The target was a MerR family transcriptional regulator from Actinomycetes.

Target sequence: MAVASELTGVNPPMLRAYEAKGLITPHRTAGGTRRYSADDIADVNRISDLLDEGLNLAGVEAVLDLEEQNRALRAENDRLRKGPQTRDQDGDSDGDSDGD

Starting antibody Fv, with each chain numbered sequentially: VH: QVQLPESGPRLVKPSETLSLTCSVSGESISNSELVWTWIRQHPGKGLEWIGNILSNGQTNYSPSLKTRLTISIDTSKNQFYLRLNSATAADTAVYYCARSYVYRIRKYYRYGGLDVWGQGTTVTVSS VL: DIVMTQSPLSLPVTPGEPASISCRSSQSLVDPLEFSFLDWYLQKPGQSPQLLIYLADLRDSGVPDRFSGSGSGTYFTLKISRVEAEDVGVYYCMQSLQTPPTFGQGTKVEIK

The predicted pose of the binder on its target:
């Protein structure tokens, strides 16, 4: 909590409010103590940037969701474009692009 | 553990100044994440917010008390103070000091809950 | 000033039974970030008030989970799922969105 607060400039009461709104989901130890990952810290910093752009928290949540969907779609597009086989730099093995 | 004992005269004559001290222990009054607050409770009635002070000396006062009210802070003594001029019987109450935290993100700033309270001190305004 | 109105003002309870207290504000307590600035306090007999719930529905540290807050805007509810003898006292809601912060009149909870 204190380290995450120092790294983000968002104080502990506000970090707890973000969690309650579902904007971050910090990992909990077996004892229930919050642990903030590097990804959580990046998310908090992104929230701050979006609020500075004039969004409210509902808008921030929508943008973060769309960014996640975009990353997932790009990753799936990359998988489909590469297919099950990567082309070799040897020119004579590169005959399959147009099917026969 | 944070404690906020209130102290000062328990009897005040009408037209005189009601003066109270809140002595903060277990926490620095200079902490900019905290706000120092006076609350009172009239006999048989509910709670009334009086005002607050930040570590930088900035104050906010209840509009109904503003013309008679001074809240001040002494960071070297770790204390903050209430002065209410021209006391009347209507100022008879239990007086609490309390701490609130803030919600802070860049320009966003809001007062949070009053999470630590003093034990309260009764002040009677009577001839 | 935002007026806070609690109901009921007196609430006799039987230990083990649920209890519910409502609080209505004269204006919305929602800020631009969509938080509701409504807190709940308990003042046990002979004690100072203590914070129970902040931002309408978040429990303060050490508050038992039988206490829950809900609501948004102008209407809020504090629920105690199973009342215990130690829960007696006066419950206050408070808005902190606008200066001056203002309290409800209090709800006295006592054992039947």
């Amino acid at each position: 909590m204190a380290v995450a607060s120092e790294l983000t400039g968002v104080n502990p009461p506000m970090l707890r409010a973000y969690e309650a709104k579902g904007l971050i989901t910090p990992h909990r130890t077996a004892g229930g103590t919050r642990r903030y990952s590097a990804d959580d810290i990046a998310d908090v910093n992104r929230i701050s940037d979006l609020l500075d752009e004039g969004l409210n928290l509902a808008g921030v949540e929508a943008v973060l969701d769309l960014e996640e969907q975009n990353r997932a779609l790009r990753a799936e597009n990359d998988r489909l474009r590469k297919g099950p086989q990567t082309r070799d730099q040897d020119g004579d093995s590169d005959g399959d692009s147009d099917g026969d | 553990q944070v404690q906020l004992p209130e102290s000062g005269p328990r009897l005040v004559k009408p037209s005189e100044t009601l003066s109270l001290t809140c002595s903060v222990s277990g926490e620095s009054i200079s902490n900019s994440e905290l706000v120092w607050t006076w609350i009172r409770q009239h006999p048989g009635k509910g709670l009334e917010w009086i005002g607050n002070i930040l570590s930088n000396g900035q104050t906010n006062y209840s509009p109904s008390l503003k013309t008679r009210l001074t809240i001040s802070i002494d960071t070297s003594k770790n204390q903050f103070y209430l002065r209410l001029n021209s006391a009347t019987a209507a100022d008879t109450a239990v007086y609490y000091c309390a701490r609130s935290y803030v919600y802070r993100i860049r320009k966003y700033y809001r007062y949070g809950g009053l999470d630590v309270w003093g034990q309260g001190t009764t002040v009677t305004v009577s001839s | 000033d935002i007026v806070m109105t609690q109901s009921p003002l007196s609430l006799p309870v039987t230990p083990g039974e649920p209890a519910s207290i409502s609080c209505r504000s004269s204006q919305s307590l929602v800020d631009p970030l969509e938080f509701s600035f409504l807190d709940w306090y308990l003042q046990k007999p002979g004690q100072s008030p203590q914070l129970l719930i902040y931002l309408a529905d978040l429990r303060d540290s050490g508050v038992p989970d039988r206490f829950s807050g809900s609501g948004s805007g102008t209407y809020f509810t504090l629920k105690i799922s199973r009342v215990e003898a130690e829960d007696v006292g006066v419950y206050y809601c408070m808005q902190s969105l606008q200066t001056p912060p203002t309290f409800g009149q209090g709800t006295k909870v006592e054992i039947k």

All structures and outcomes described here were computed, and none was measured.

Round 1 combined heavy-chain Y103H with light-chain L58F. The tyrosine, in CDR-H3, had rested against target Pro13 and Met14, and the leucine, in CDR-L2, against target Ala20. Under the Y103H/L58F variant, interaction with the target was predicted to be favoured, and it became the incumbent, the design on which further substitutions were made. The histidine kept only target Met14, while the phenylalanine covered both Ala17 and Ala20. A broad ring plausibly suited these small helical side chains, but the pose also shifted and hydrogen bonds to target Asn11 were lost, so the cause was uncertain.

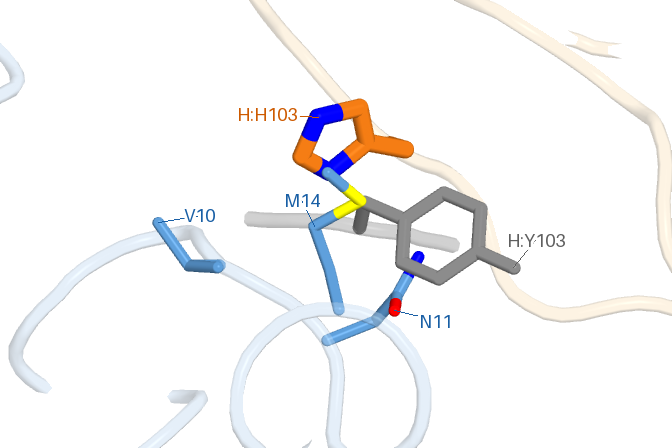
Heavy-chain Y103H near target Val10, Asn11 and Met14, with the old binder laid onto the new pose, the old side chain gray, the new one orange and target residues blue. In every panel, a dashed line is a polar contact in that particular model; the text follows the consensus of the predictions, so the two can differ.

Round 2 paired heavy-chain E33L with light-chain F35I. The CDR-H1 glutamate had hydrogen-bonded to target Ser5, and the CDR-L1 phenylalanine had touched target Met14, Ala17, Tyr18 and Lys21. The predicted consequence of E33L/F35I was strengthened binding, and both were carried forward. The leucine lay against target Ser5 and Gly9, while the isoleucine retained only Ala17. Heavy-chain His103 gained a hydrogen bond to target Asn11, and heavy-chain Arg104 a salt bridge to target Asp52. Leucine may have been easier to bury than a carboxylate, although neither substitution was tested alone.

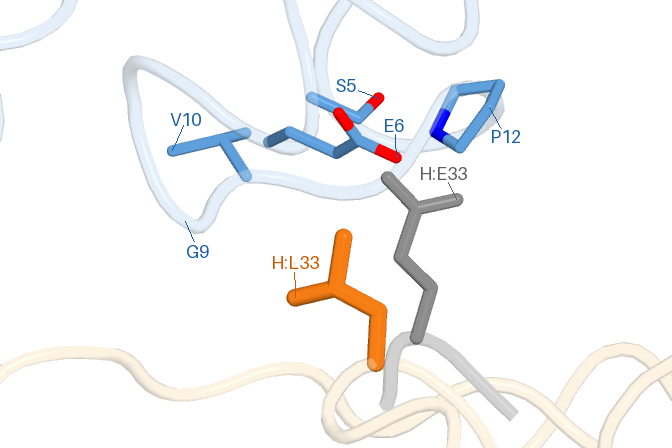
Heavy-chain E33L near target Ser5, Glu6 and Gly9.

Round 3 tested heavy-chain Y101P and light-chain Y54F. The first tyrosine, in CDR-H3, had covered target Asn11, Pro12 and Pro13; the second, in the framework, had touched target Pro13 and hydrogen-bonded to Arg16. Y101P/Y54F was a far worse binder in the prediction, and the incumbent stayed. The proline reached only target Asn11, and the phenylalanine lacked the hydroxyl needed for the bond to Arg16. Aromatic rings stack well on proline, so uncovering the target's prolines was probably costly.

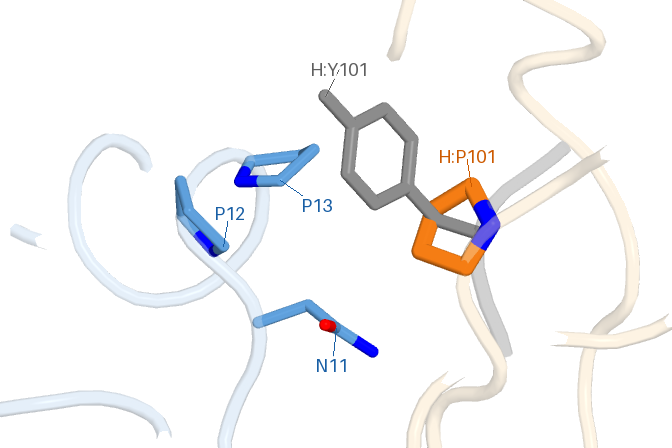
Heavy-chain Y101P near target Asn11, Pro12 and Pro13.

Round 4 introduced light-chain L33M/Y54V. The CDR-L1 leucine had nestled among target Tyr18, Leu23, Leu51 and Leu57, while the tyrosine had engaged Pro13 and Arg16. Under this variant, the modelled interaction was essentially unaffected, and the incumbent was retained. Methionine kept the leucine's partners except target Leu23, and valine kept Pro13. A flexible, nonpolar chain apparently could stand in for leucine, and the bond to target Arg16 seemed dispensable, unless new packing elsewhere compensated.

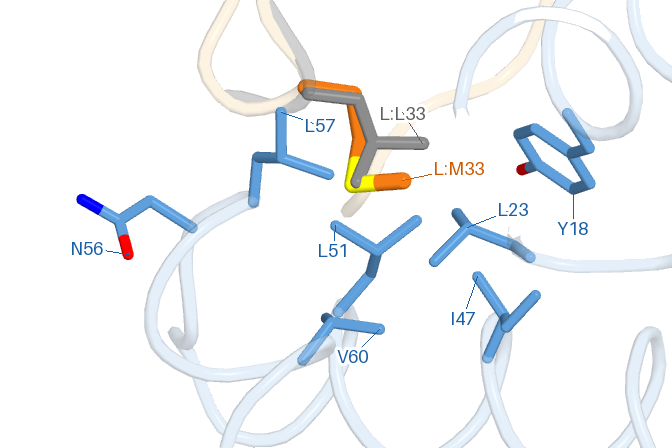
Light-chain L33M among target Tyr18, Leu23, Leu51 and Leu57.

Round 5 examined light-chain I35V/Y54L. The isoleucine had touched target Ala17, and the tyrosine target Pro13 and Arg16. The computed consequence was weakened binding, so the pair was dropped. Valine met target Met14 and Ala17, while leucine kept Pro13 without bonding to Arg16. Since losing that bond had been tolerated in round 4, the contacts did not readily explain the decline.

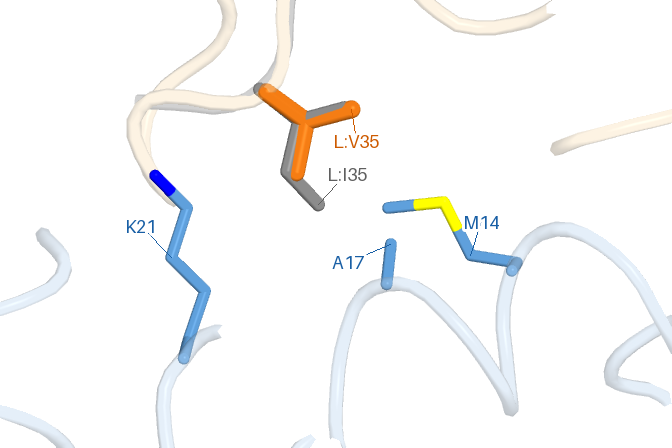
Light-chain I35V near target Met14, Ala17 and Lys21.

Round 6 made heavy-chain L33W/Y101T. The leucine had lain against target Ser5 and Gly9, and the tyrosine across target Asn11, Pro12 and Pro13. L33W/Y101T was predicted to be a much worse binder and was set aside. Tryptophan touched target Glu6 instead. Threonine hydrogen-bonded to target Asn11 but left the prolines, and heavy-chain Val102 lost its backbone bond to that asparagine. As in round 3, removing the ring may have hurt, though the tryptophan's bulk could also have contributed.

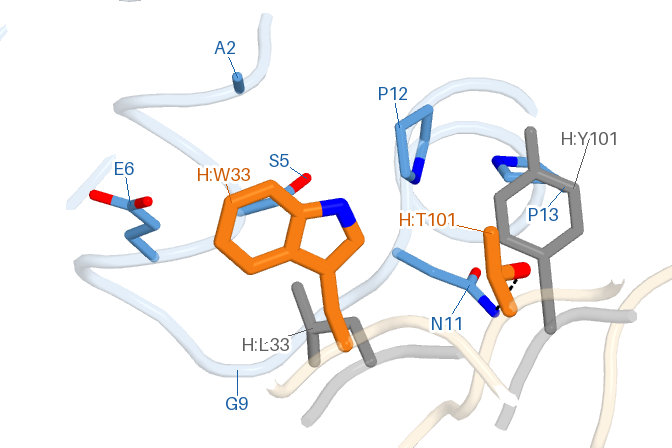
Heavy-chain L33W/Y101T near target Ser5, Glu6, Gly9, Asn11, Pro12 and Pro13.

Round 7 tried light-chain E34I/F58E. The CDR-L1 glutamate had touched target Leu57 and bonded through its backbone to Lys21; the phenylalanine had covered target Arg16, Ala17 and Ala20. Under E34I/F58E, interaction was predicted to be strongly disfavoured, leaving the incumbent in place. The antibody could not be positioned reliably, so no new contacts could be read. A charge facing the target's alanines was one possible liability.

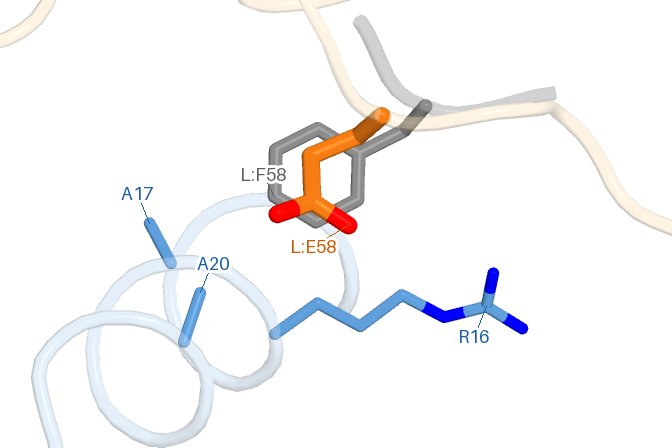
Light-chain F58E with target Arg16, Ala17 and Ala20.

Round 8 joined heavy-chain H103E to the light-chain reversion I35F. The histidine had bonded to target Asn11 and touched Met14, and the isoleucine had touched target Ala17. The expected consequence of H103E/I35F was weakened binding, and neither was kept. Glutamate retained target Met14 but lost the hydrogen bond. Phenylalanine recovered its earlier partners, yet light-chain Leu55 left target Pro13 and light-chain Phe58 left target Arg16. The ring may have displaced its neighbours, or the charge may have sat poorly against methionine.

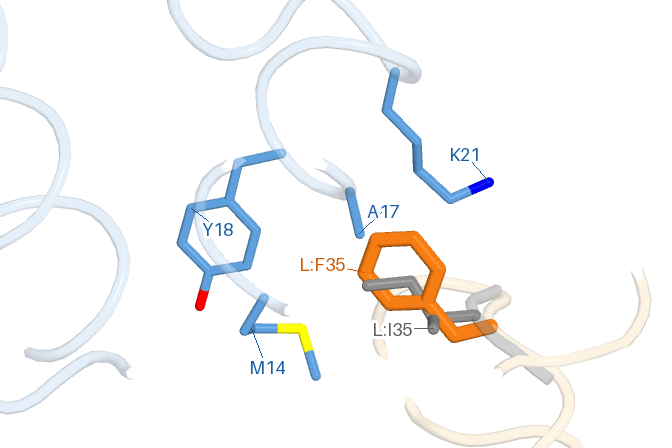
Light-chain I35F near target Met14, Ala17, Tyr18 and Lys21.

Round 9 changed adjacent residues with light-chain L33F/E34L. The leucine had occupied the hydrophobic cluster around target Tyr18 and Leu51, and the glutamate had engaged target Lys21 and Leu57. L33F/E34L was modelled as a far worse binder and was discarded. No dependable arrangement of the complex emerged. The ring may have been too large for the cluster, although this round and round 7 also shared the loss of light-chain Glu34.

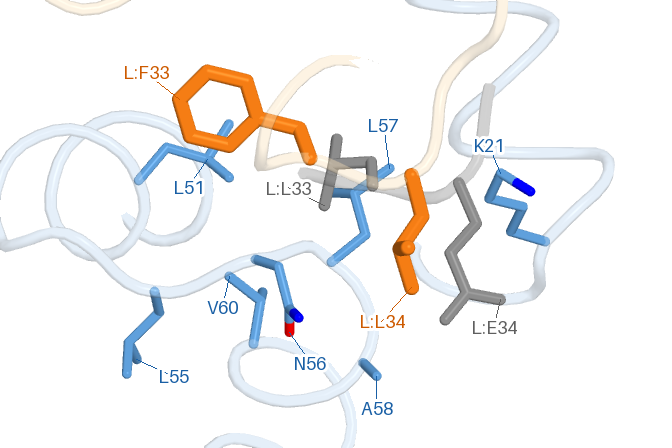
Light-chain L33F/E34L with target Lys21, Leu51, Leu57 and Val60.

Round 10 combined heavy-chain R104L with light-chain P32G. The CDR-H3 arginine had formed a salt bridge with target Asp52, and the CDR-L1 proline a backbone-to-backbone hydrogen bond with target Leu57. Under R104L/P32G, the computed interaction was heavily disfavoured, and the incumbent stood. Leucine found no lasting partner, whereas glycine preserved the backbone bond. The lost charge pair, a loop loosened by glycine, or both could have been responsible.

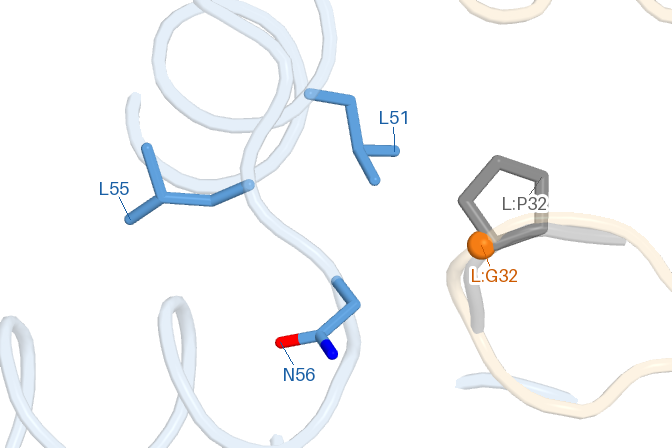
Light-chain P32G near target Leu51, Leu55 and Asn56.

Round 11 paired heavy-chain L33N with light-chain F58Y. The leucine had touched target Ser5 and Gly9, and the phenylalanine target Arg16, Ala17 and Ala20. The predicted consequence of L33N/F58Y was greatly weakened binding, so the pair was rejected. Asparagine bonded to target Ser5 and touched Asn11, while tyrosine kept all of the phenylalanine's partners. Both added polar groups to the interface, and the new bond perhaps failed to repay the cost of stripping away their water.

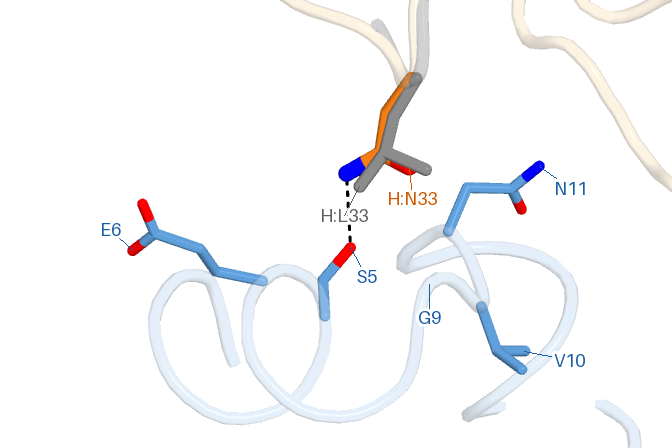
Heavy-chain L33N near target Ser5, Gly9 and Asn11.

Round 12 introduced light-chain I35Y/L55Y. The isoleucine had rested on target Ala17, and the CDR-L2 leucine on target Pro13. I35Y/L55Y was a much worse binder by prediction and went no further. Its placement was too uncertain to assign contacts. Two large rings directed at the same target helix may have crowded the interface.

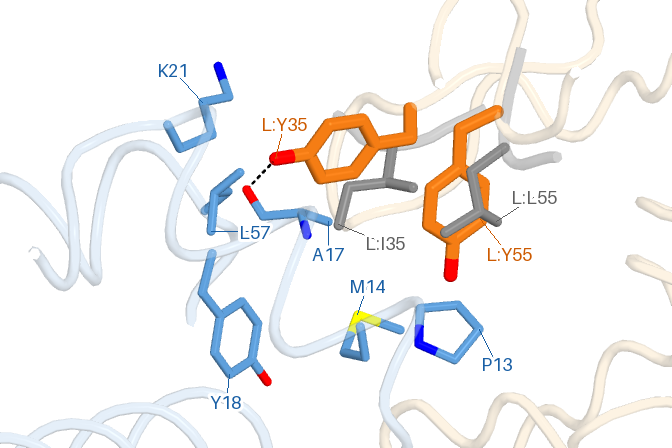
Light-chain I35Y/L55Y with target Pro13, Met14, Ala17 and Tyr18.

Round 13 tested heavy-chain Y108G/G112I in CDR-H3, where neither old residue had held a steady contact in the incumbent. Under this variant, interaction was predicted to be favoured, and it became the new incumbent. The glycine also lacked a steady partner, but the isoleucine settled on target Pro13 and Met14. Light-chain Leu33 gained target Val60 and light-chain Ile35 gained target Tyr18, while heavy-chain His103 and Arg106 lost hydrogen bonds to target Asn11 and Leu51, respectively. Added nonpolar packing probably outweighed those losses, though the glycine might also have helped the loop adjust.

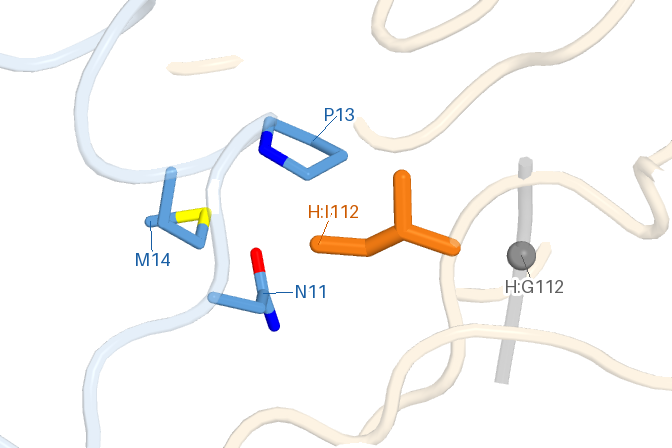
Heavy-chain G112I near target Asn11, Pro13 and Met14.

Round 14 made heavy-chain V102A/R104K, also in CDR-H3. The valine had bonded through its backbone to target Asn11, and the arginine by now had no persistent partner. The modelled consequence was roughly preserved binding, and the incumbent remained. Alanine kept the bond, and lysine was similarly unengaged. A backbone contact presumably asked little of the side chain, and lysine conserved the charge.

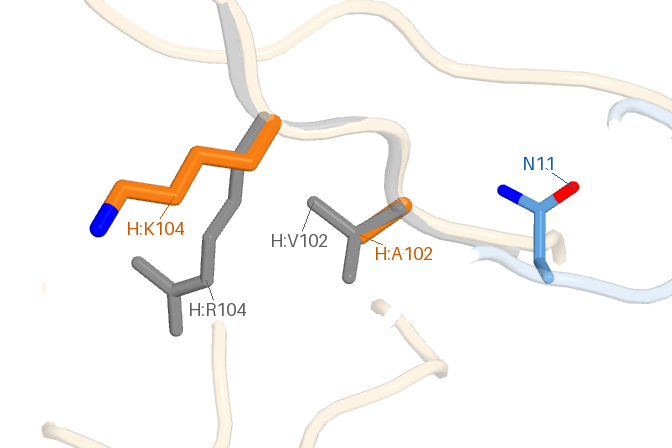
Heavy-chain V102A/R104K with target Asn11.

Round 15 joined heavy-chain I112L to light-chain L33Y. The isoleucine had covered target Pro13 and Met14, and the leucine had reached target Tyr18, Leu23, Leu51, Leu57 and Val60. I112L/L33Y was computed to be a far worse binder and was not adopted. The new heavy-chain leucine kept the isoleucine's partners, but the tyrosine retained only target Leu51. That contrast suggested, without proving, that a rigid ring with a polar tip fitted the cluster poorly.

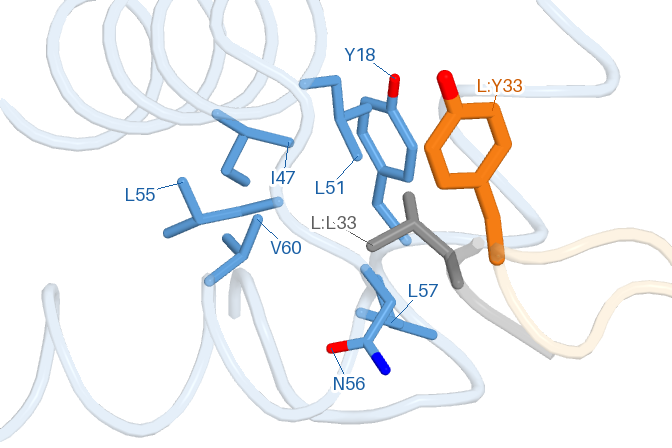
Light-chain L33Y with target Tyr18, Leu51, Leu57 and Val60.

Round 16 combined heavy-chain V102A with light-chain S96G. The valine's backbone had bonded to target Asn11, while the CDR-L3 serine had made no consistent contact. Under V102A/S96G, the predicted interaction was largely unaffected, so the incumbent was kept. Alanine again preserved the bond, and glycine gained no partner, implying that neither old side chain contributed much.

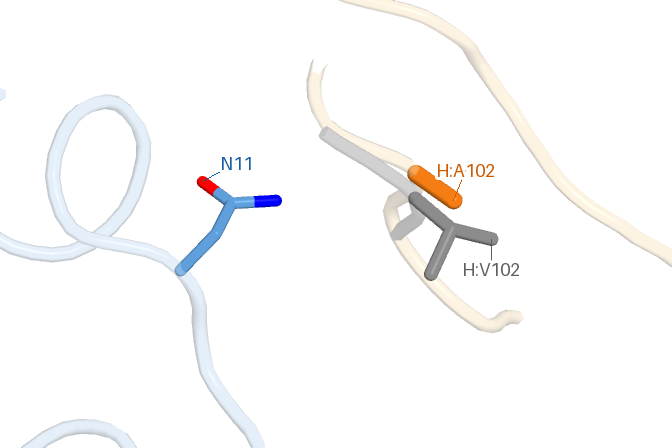
Heavy-chain V102A with target Asn11.

Round 17 paired heavy-chain R106K with light-chain S36N. The CDR-H3 arginine had leaned on target Asp52 and bonded to its backbone; the CDR-L1 serine had no regular partner. The expected consequence of R106K/S36N was approximately preserved binding, and the incumbent was unchanged. Lysine reproduced the arginine's contacts, and asparagine remained unengaged. Either long, positive side chain seemed adequate beside the target aspartate.

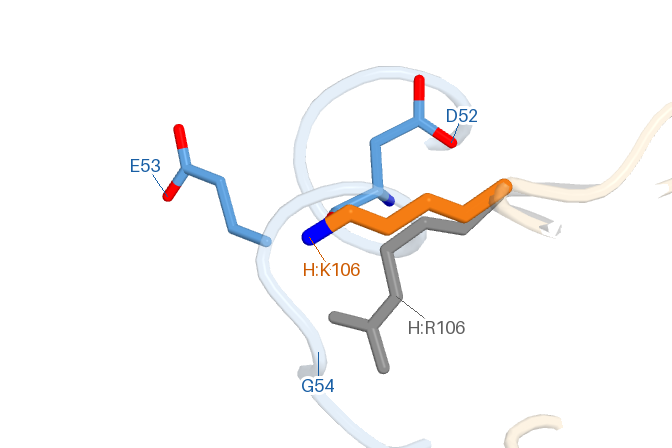
Heavy-chain R106K near target Asp52, Glu53 and Gly54.

Round 18 tried heavy-chain V102I with light-chain L33K. The valine had supplied its backbone bond to target Asn11, and the leucine had filled the target's hydrophobic cluster. V102I/L33K was predicted to be a far worse binder and was dropped. Isoleucine kept the bond, but lysine touched only target Leu51 and Asn56, bonding to the backbone of Leu51. Light-chain Pro32 and Glu34 lost their backbone bonds to target Leu57 and Lys21. The charge probably resisted burial and pulled CDR-L1 out of place.

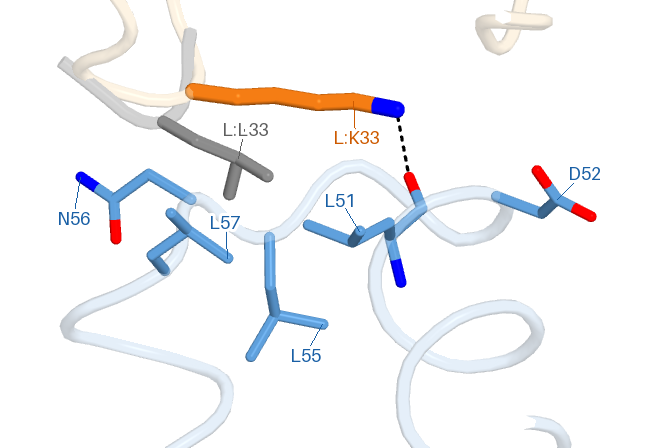
Light-chain L33K near target Leu51, Asn56 and Leu57, with the old binder laid onto the new pose.

The best design overall was the incumbent from round 13, carrying heavy-chain E33L/Y103H/Y108G/G112I and light-chain F35I/L58F. It was predicted to bind far better than the starting antibody, and its interface was modelled with confidence.

Final sequence: VH: QVQLPESGPRLVKPSETLSLTCSVSGESISNSLLVWTWIRQHPGKGLEWIGNILSNGQTNYSPSLKTRLTISIDTSKNQFYLRLNSATAADTAVYYCARSYVHRIRKGYRYIGLDVWGQGTTVTVSS VL: DIVMTQSPLSLPVTPGEPASISCRSSQSLVDPLEISFLDWYLQKPGQSPQLLIYLADFRDSGVPDRFSGSGSGTYFTLKISRVEAEDVGVYYCMQSLQTPPTFGQGTKVEIK

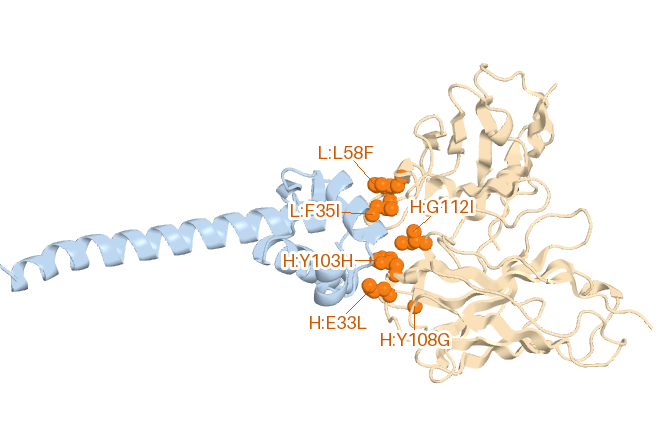
The whole final complex, with the target pale blue, the binder pale orange and side chains that differ from the start as orange spheres.

Because substitutions came in pairs, the preferences at individual positions remained inferences. The predictions chiefly favoured well-sized nonpolar side chains. At light-chain position 33, the cluster of target Tyr18, Leu23, Leu51, Leu57 and Val60 suited leucine and tolerated methionine. The target stretch from Asn11 to Met14 was best covered by heavy-chain Tyr101, His103 and Ile112, together with light-chain Leu55. Light-chain Ile35 and Phe58 suited the helix around target Ala17, and heavy-chain Leu33 suited target Ser5 and Gly9.

Around this packing, the favoured designs retained light-chain Pro32 and Glu34, the backbone bond from heavy-chain position 102, and positive residues at heavy-chain positions 104 and 106, where lysine was also tolerated. The predictions argued against aromatic or positive residues at light-chain position 33, aromatic rings at light-chain positions 35 and 55, polar groups at light-chain position 58, polar or very bulky residues at heavy-chain position 33, and removal of the heavy-chain Tyr101 ring.